# Nanobody Mutations at the Interface with a YlxR Domain-Containing Protein

The target is a YlxR domain-containing protein from Micrococcales, possibly one domain of a longer chain.

Target sequence: MDGTDRTGPRARASHAEASTRHTSSKMEPVRTCVGCRVSDSRSALLRVVVGGPGALVPDLRRCLPGRGAWLHPTGDCFDLAVRRRAFGRALRVSVPLDTAAVAEWIATHEQTTNQPSPGNRP

Starting nanobody, numbered sequentially from its first residue: QVQLVESGGGLVQPGGSLRLSCAASGIIFSDYNVGWYRQAPGKQRELVARSYTTGLAIYADSVKGRFTISRDNDKSTVYLQMNSLKPEDTAVYYCNIARLGGRGTYIFESWGQGTQVTVSS

This is the structural model for those sequences.
Amino acid sequence: MDGTDRTGPRARASHAEASTRHTSSKMEPVRTCVGCRVSDSRSALLRVVVGGPGALVPDLRRCLPGRGAWLHPTGDCFDLAVRRRAFGRALRVSVPLDTAAVAEWIATHEQTTNQPSPGNRP
Amino acid sequence: QVQLVESGGGLVQPGGSLRLSCAASGIIFSDYNVGWYRQAPGKQRELVARSYTTGLAIYADSVKGRFTISRDNDKSTVYLQMNSLKPEDTAVYYCNIARLGGRGTYIFESWGQGTQVTVSS
């Protein structure tokens, strides 16, 4: 159990069964976004780690040591994770984390023009 | 009964500036992510700028450096300052507020009616 705070992507839950499963559940790794709490393929998520004292950093190549947390690389999921203090909980740290590096990465890399609009929602 | 009232649209020459406003009522404004979208005839609605409760702001690549989103919590209002306007900025601009719940569903989302921005010589 990891806090079931997941949102909108039910609206974005087009990923809920994004990977096609065959006979092996390990064919494509699945991780849970710490912001919205929805599971997705590892390839759809950004790994973040503690990169120094009190600093949260994106781990684009999934090669940095230490415990990682996984996040949809969107402002919505980032906002939710910060508001609920999910990074500290997932990474097992009690110190405040500076999230600026992750925020800046998302601000420059989120593909907002190709994301379906939630405008057809009830 | 959330209401979003947009204003500030109009006709402007290329290179000009406009400031859009969206006044919200019926909510605790500081709890919401707020943003501006636009839709030109024959095109998909696209995000222009979004301001998150954490202080994060994001912008479409086509407007970075020219547009600035800001908010005034005392007036429950979000603004879009649009500088160096180009004909391709012509569109209906929509205000959006939203709050994403922790279970992957929107707790709330609302849209304004839109305000027309036309950039033409």

The complexes are model-generated and the effects on binding are predicted by scoring them; nothing here is measured.

## CDR3 and the D79 contact

What happens when CDR3 takes R99Y, G104Q, Y106T and E109Y together? The modelled interaction gets weaker, so the parent sequence stays. In the parent, Y106 and E109 rest against the target's P118, R99 sits near the like-charged R83, and G104 only grazes C36. The mutant's own contacts can't be placed reliably. Threonine is smaller than tyrosine and may cover P118 less well, but the four mutations can't be separated.

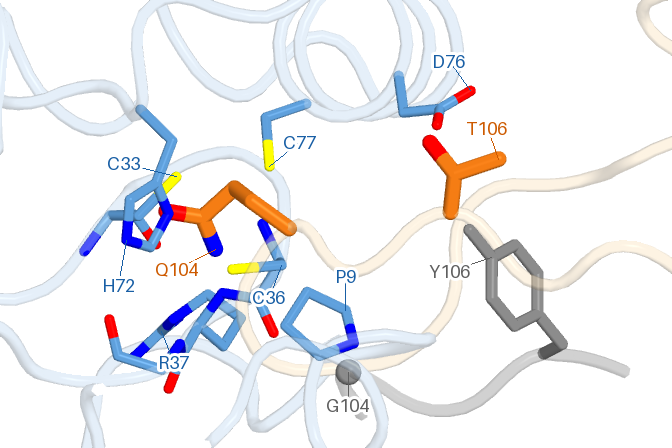
G104Q and Y106T laid onto the earlier pose, near target residues C36, V38 and D76; the old side chain is gray, the new one orange and the target blue. Throughout, dashed lines are the polar contacts of just the one model drawn; the text follows the consensus of the predictions, so the two can differ.

How does the CDR2 mutation T53N fare on its own? It is predicted to destabilize the complex, and T53 is kept. This threonine hydrogen-bonds to the target's D79 through both its backbone and its side chain. The model gives no dependable placement for N53. Asparagine is also polar, so the difference may lie in its size and shape rather than in a lack of hydrogen-bonding groups.

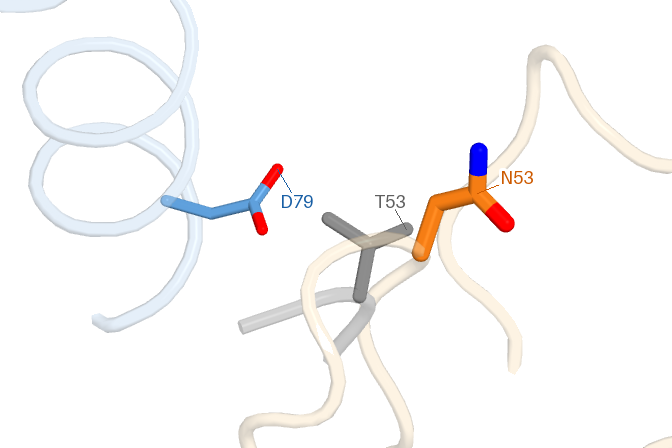
T53N beside the target's D79.

Can L56R, L100Y, T105S and Y106R be combined? Predicted affinity is lower, and none of them is carried forward. L56 lies against the target's A103, L100 against D76 and L80, and Y106 against P118, while T105 has no steady partner. How the replacements sit is uncertain. One plausible cost is at position 56, where a charged arginine replaces a nonpolar side chain facing a nonpolar alanine.

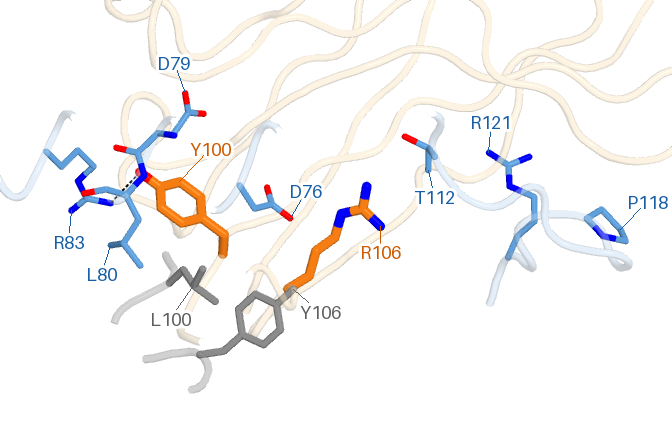
L100Y and Y106R, with target residues including D76, L80 and P118.

What about a gentler pair, L56V with Y106F? This mutant also comes out with a weaker modelled interaction, and the parent sequence is unchanged. Valine stays nonpolar but is shorter than the leucine that meets the target's A103. Phenylalanine keeps the ring that meets P118 but drops the hydroxyl. Either loss could matter; with no trustworthy view of the new contacts, the pair leaves that open.

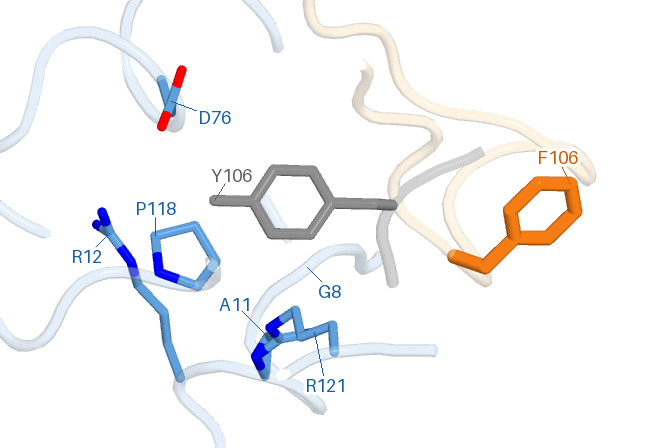
Y106F laid onto the earlier pose, near target residues D76, P118 and R121.

## The D76 patch and the CDR3 glycines

Does Y52R, made with G102L, R103K and T105S, suit the acidic patch? Predicted affinity is lower, and the parent sequence stays. Y52 covers the target's G75, D76 and D79; G102 and R103 make only slight contact around C36, and T105 makes none that lasts. Arginine's positive charge should attract the two aspartates, yet it gives up the aromatic ring, which may be what this surface needs. The new arrangement is unclear, and the other mutations may contribute.

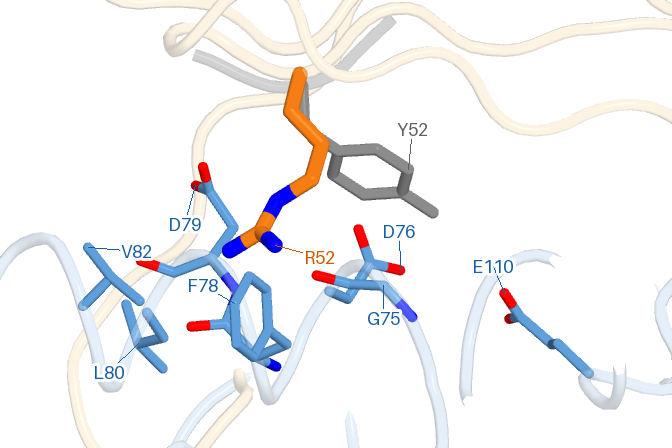
Y52R laid onto the earlier pose, near target residues G75, D76 and D79.

What do R50H and R99E do to the charges? Together they are predicted to destabilize the complex, so both arginines remain. R50 forms a salt bridge with the target's D76, whereas R99 sits near the like-charged R83. On charge alone, R99E looks helpful. Histidine, however, is mostly uncharged at neutral pH and probably pairs less well with D76. The mutant's contacts are unresolved, so this stays an inference about a pair.

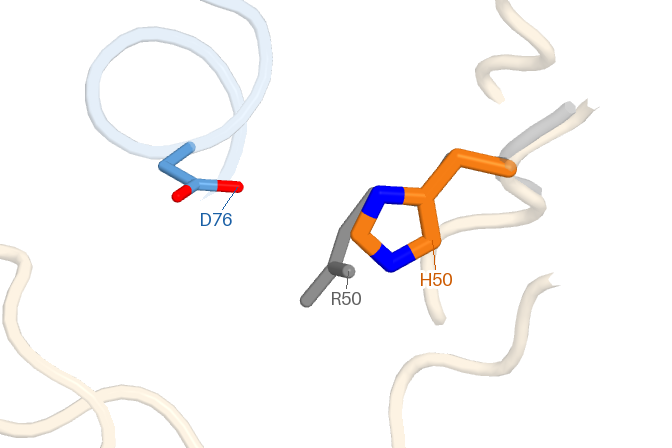
R50H beside the target's D76.

Can CDR3 accept L100K, G101Y, T105S and Y106S? The modelled interaction weakens, and the parent sequence is retained. L100 lies against the target's D76 and L80, G101 lightly meets L80, and Y106 covers P118. Lysine could attract D76 but suits the nonpolar L80 poorly, and serine is much smaller than tyrosine. These are possible costs, not separate findings, because the model doesn't settle where the new side chains go.

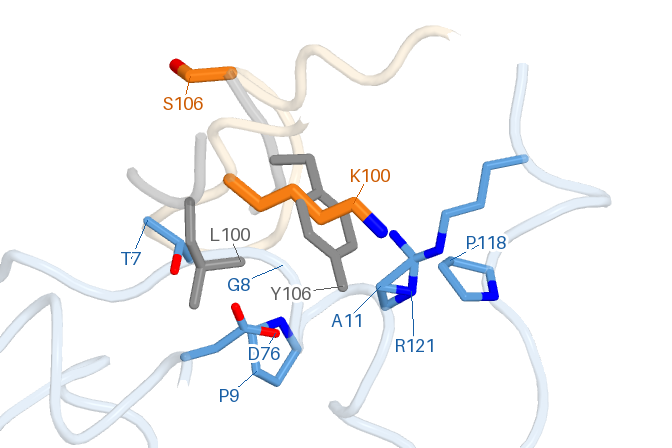
L100K and Y106S laid onto the earlier pose, near target residues including D76 and P118.

How does the combination Y52K, L56I, G101R and G104Q perform? It lowers predicted affinity, leaving the parent sequence in place. Y52 spans the target's G75, D76 and D79, L56 meets A103, and the two glycines make only light contact, with L80 and C36 respectively. As with arginine, lysine brings a favorable charge but no aromatic ring. L56I is a small change in shape, and the bulk added at the glycines could also contribute.

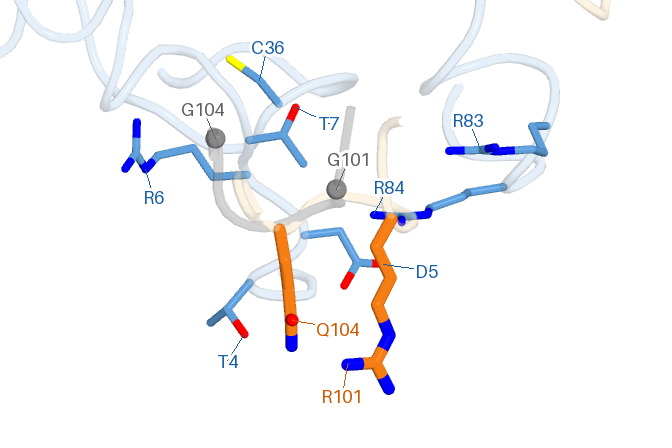
G104Q and G101R laid onto the earlier pose, near target residues including C36, R83 and R84.

## CDR2 along the helix

What does T54A do alone? It is predicted to stabilize the complex, and A54 joins the parent sequence. Position 54 keeps its backbone hydrogen bond to the target's D79 and its contact with D79 and V82. Elsewhere the pose shifts: the backbone of G102 gains a hydrogen bond to R84, while E109 loses its contact with P118. Losing a polar hydroxyl near the nonpolar V82 may help, though the local contacts alone don't explain the gain.

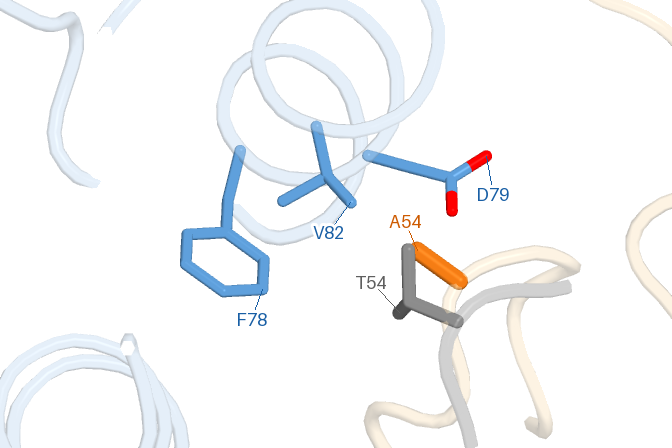
T54A beside target residues F78, D79 and V82.

In this new parent, what do Y52K and R103I do? The modelled interaction becomes much weaker, and neither mutation is kept. Y52 still covers the target's G75, D76 and D79, and R103 makes slight contact with C36, R37 and V38. No reliable contacts can be read for the mutant. Loss of the tyrosine ring is again a reasonable suspect, but R103I changes at the same time.

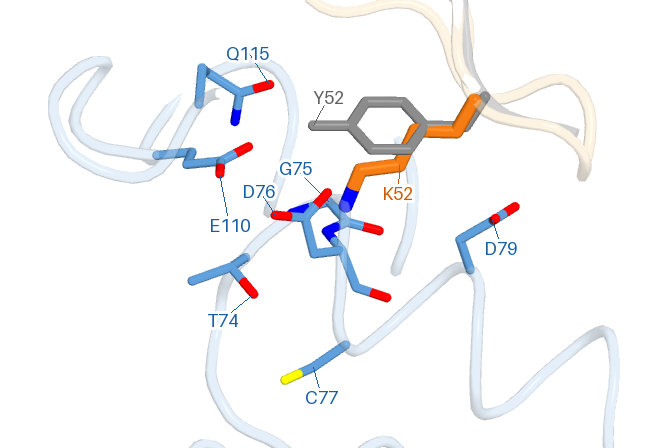
Y52K laid onto the earlier pose, near target residues including G75, D76 and D79.

Will T53S, A54S, G102A and T105Y work together? Predicted affinity falls sharply, and the parent sequence stays. T53 and A54 both engage the target's D79, the backbone of G102 hydrogen-bonds to R84, and T105 has no steady contact. Serine keeps a hydroxyl at 53 but is smaller than threonine; at 54 it restores a hydroxyl where alanine had none. Either could hurt, but the new contacts are too uncertain to tell.

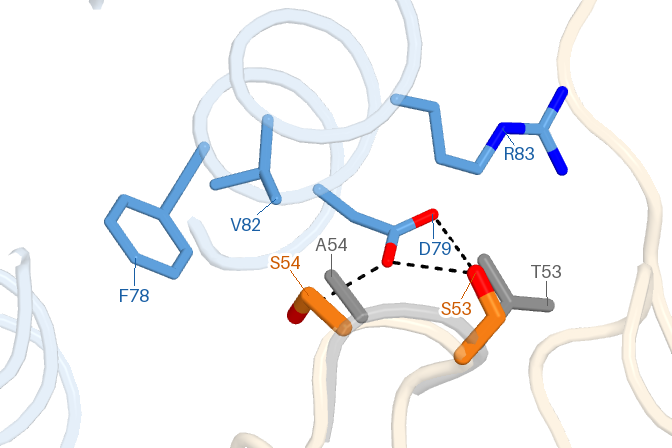
A54S and T53S near target residues F78, D79, V82 and R83.

How do Y52W and I58L behave as a pair? Predicted affinity is higher, and both enter the parent sequence. W52 keeps the contact with the target's G75, D76 and D79 and adds a hydrogen bond to D76. L58 lies against T112, where I58 had met A107. An aromatic side chain that can also hydrogen-bond seems suited to this patch, though the pair doesn't show how much each mutation contributes.

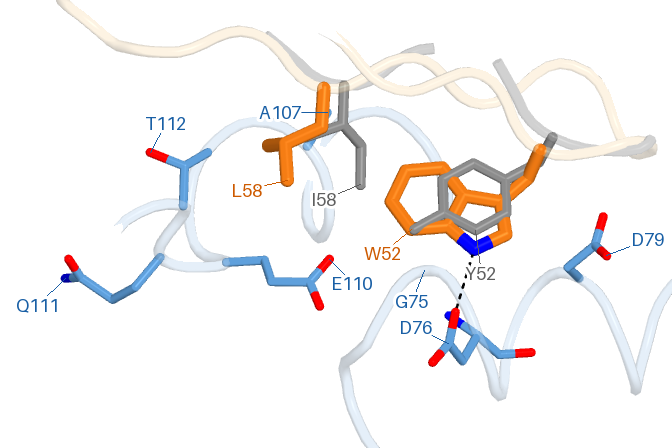
Y52W and I58L near target residues including D76, D79, A107 and T112.

## CDR2 and CDR3 together

What if W52Q, T53H, G102W and E109Y are combined? The complex is predicted to be strongly destabilized, and all four are dropped. W52 and T53 hold the target's D76 and D79, G102 hydrogen-bonds to R84 through its backbone, and E109 lies loosely near R121. Glutamine is polar but not aromatic, which may cost contact at 52. The mutant's pose is too uncertain to show which change matters most.

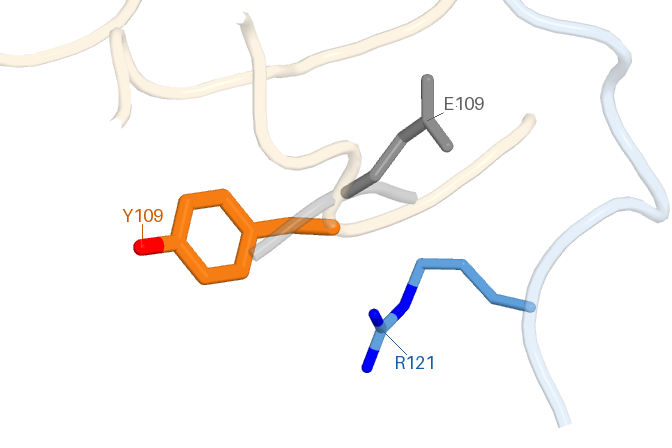
E109Y laid onto the earlier pose, beside the target's R121.

And W52Y, A57K, L100F and R103L? The modelled interaction gets stronger, and all four are carried forward. Y52 gives up the hydrogen bond to the target's D76 but keeps its other contacts. F100 reaches C36 and C77 as well as D76 and L80. L103 forms a backbone-to-backbone hydrogen bond with C36 and lies against R37 and V38. R50 regains its salt bridge with D76, while R45 loses P118 and G102 loses R84. K57, like A57, only brushes A107. The larger nonpolar ring at 100 may help, but the credit is shared.

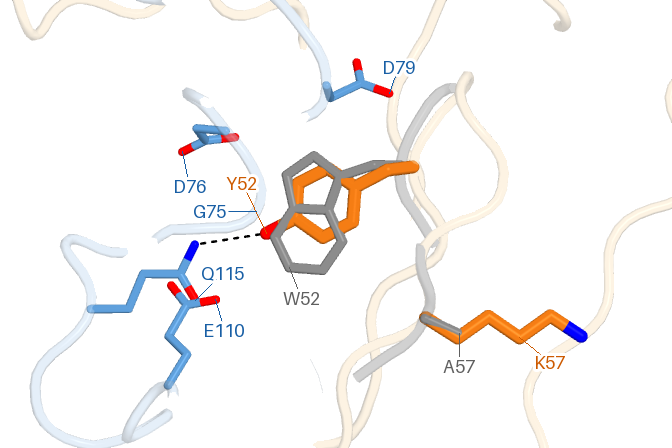
W52Y and A57K near target residues including D76, D79 and E110.

Do N33S and G102A change much? Predicted affinity is essentially unchanged, so the parent sequence stays. N33 had only a slight contact with the target's D76 and D79, which S33 lacks; A102 keeps the light contact with C36 and L80. The model also loses the R50 salt bridge with D76 and the contact between L58 and T112. Why those losses leave the prediction level isn't clear.

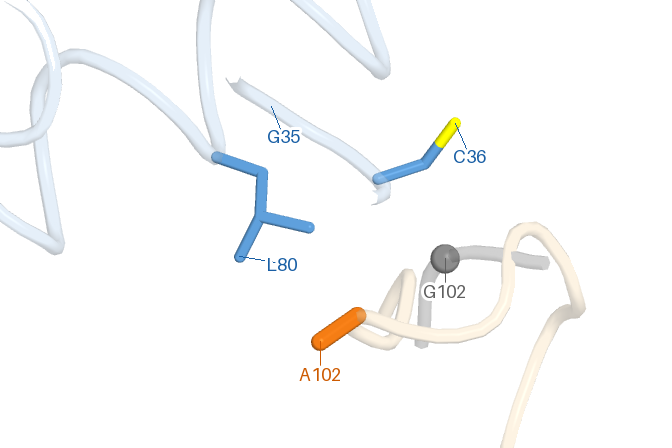
G102A near target residues G35, C36 and L80.

## Y52 and the nonpolar contacts

What does Y52K do with nothing else altered? The modelled interaction gets much weaker, and Y52 stays. Here the effect belongs to one mutation. Tyrosine covers the target's G75, D76 and D79; lysine has the opposite charge to both aspartates, yet finds no dependable placement. Charge attraction apparently doesn't make up for the lost aromatic surface.

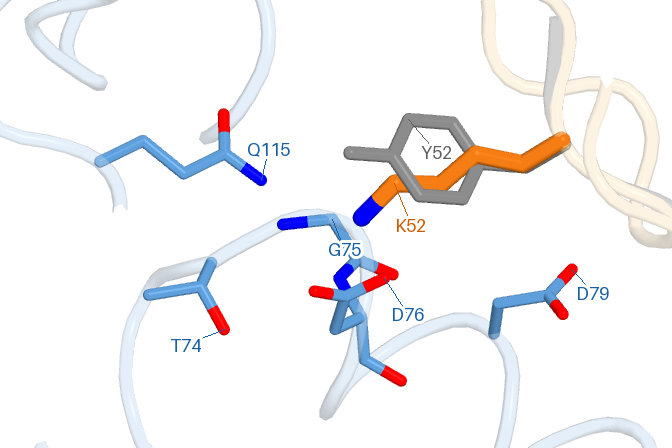
Y52K laid onto the earlier pose, near target residues G75, D76 and D79.

Can the interface take A54Y, F100V, G101I and T105A? Predicted affinity is far lower, and the parent sequence holds. A54 sits close to the target's D79 and V82, F100 meets C36, D76, C77 and L80, G101 lightly meets L80, and T105 has no steady contact. Tyrosine is much bulkier than alanine, and valine much smaller than phenylalanine. Either mismatch in size may contribute, but the contacts that replace them are unresolved.

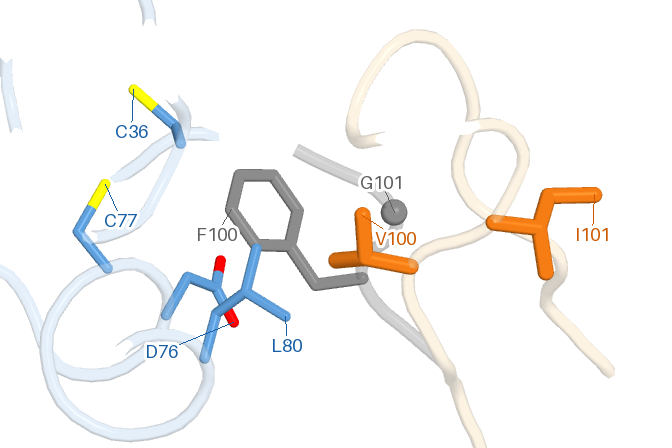
F100V and G101I laid onto the earlier pose, near target residues C36, D76, C77 and L80.

What follows from L58A with L103M? The pair is predicted to destabilize the complex, and both leucines remain. A58 keeps only a slight contact with the target's E110 and loses T112. M103 loses the backbone hydrogen bond to C36 and most of its contact with R37 and V38. A54 also loses D79. Alanine's small size probably explains the weaker contact at 58, but the overall effect belongs to the pair.

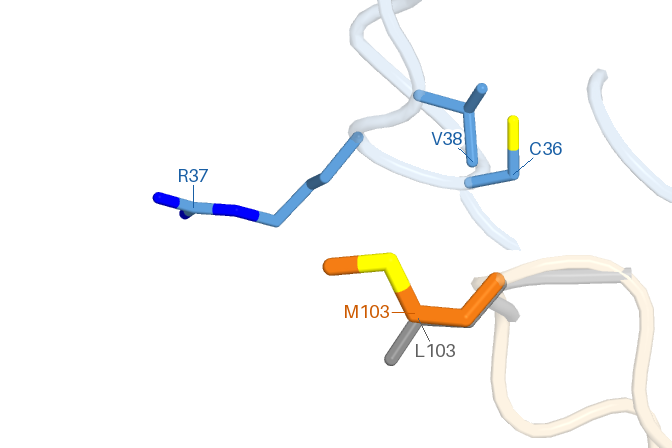
L103M near target residues C36, R37 and V38.

The best design overall carries T54A, A57K, I58L, L100F and R103L relative to the start, and its predicted affinity is far higher. Confidence in its modelled interface is moderate.

Final nanobody: QVQLVESGGGLVQPGGSLRLSCAASGIIFSDYNVGWYRQAPGKQRELVARSYTAGLKLYADSVKGRFTISRDNDKSTVYLQMNSLKPEDTAVYYCNIARFGGLGTYIFESWGQGTQVTVSS

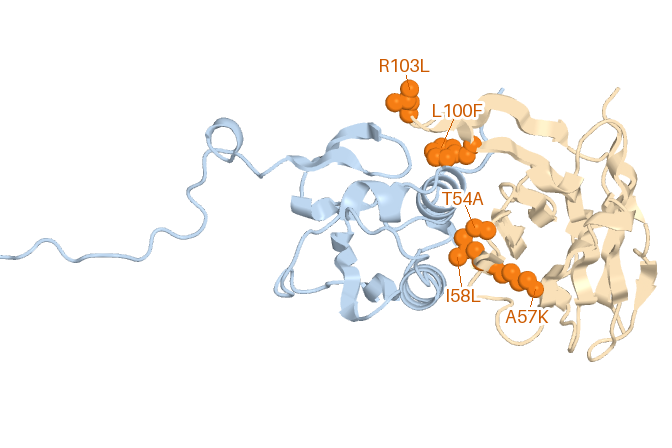
The whole final complex, with the target pale blue, the binder pale orange and the side chains that differ from the start as orange spheres.

## What this target wants from a binder

The clearest lesson is at position 52, facing the target's G75, D76 and D79. The predictions favor an aromatic side chain, tyrosine or tryptophan. Lysine is harmful even alone, and arginine and glutamine appear only in weaker combinations. Positive charge is no substitute for the ring.

Beside it, the predictions favor threonine at 53, which hydrogen-bonds to D79, and small alanine at 54. T53N and T54A were each tested alone; the evidence against serine at either position comes from one combination. R50 can pair with D76, but that salt bridge comes and goes in the models, so its value is less certain.

The nonpolar positions call for shape as well as greasiness. Leucine is favored at 56, near A103, and at 58, near T112. Phenylalanine at 100 and leucine at 103 cover the surface around C36, L80 and V38. Alternatives there did worse only in combinations, so these preferences are provisional.

Y106 and E109 are best left alone: in the final model both meet P118, Y106 also hydrogen-bonds to D76, and E109 to the backbone of G119. Bulky replacements for the glycines at 101, 102 and 104 are worth avoiding, though none was tested alone. R99 remains an open question, since it sits near the like-charged R83 yet its replacements appeared only in weaker combinations.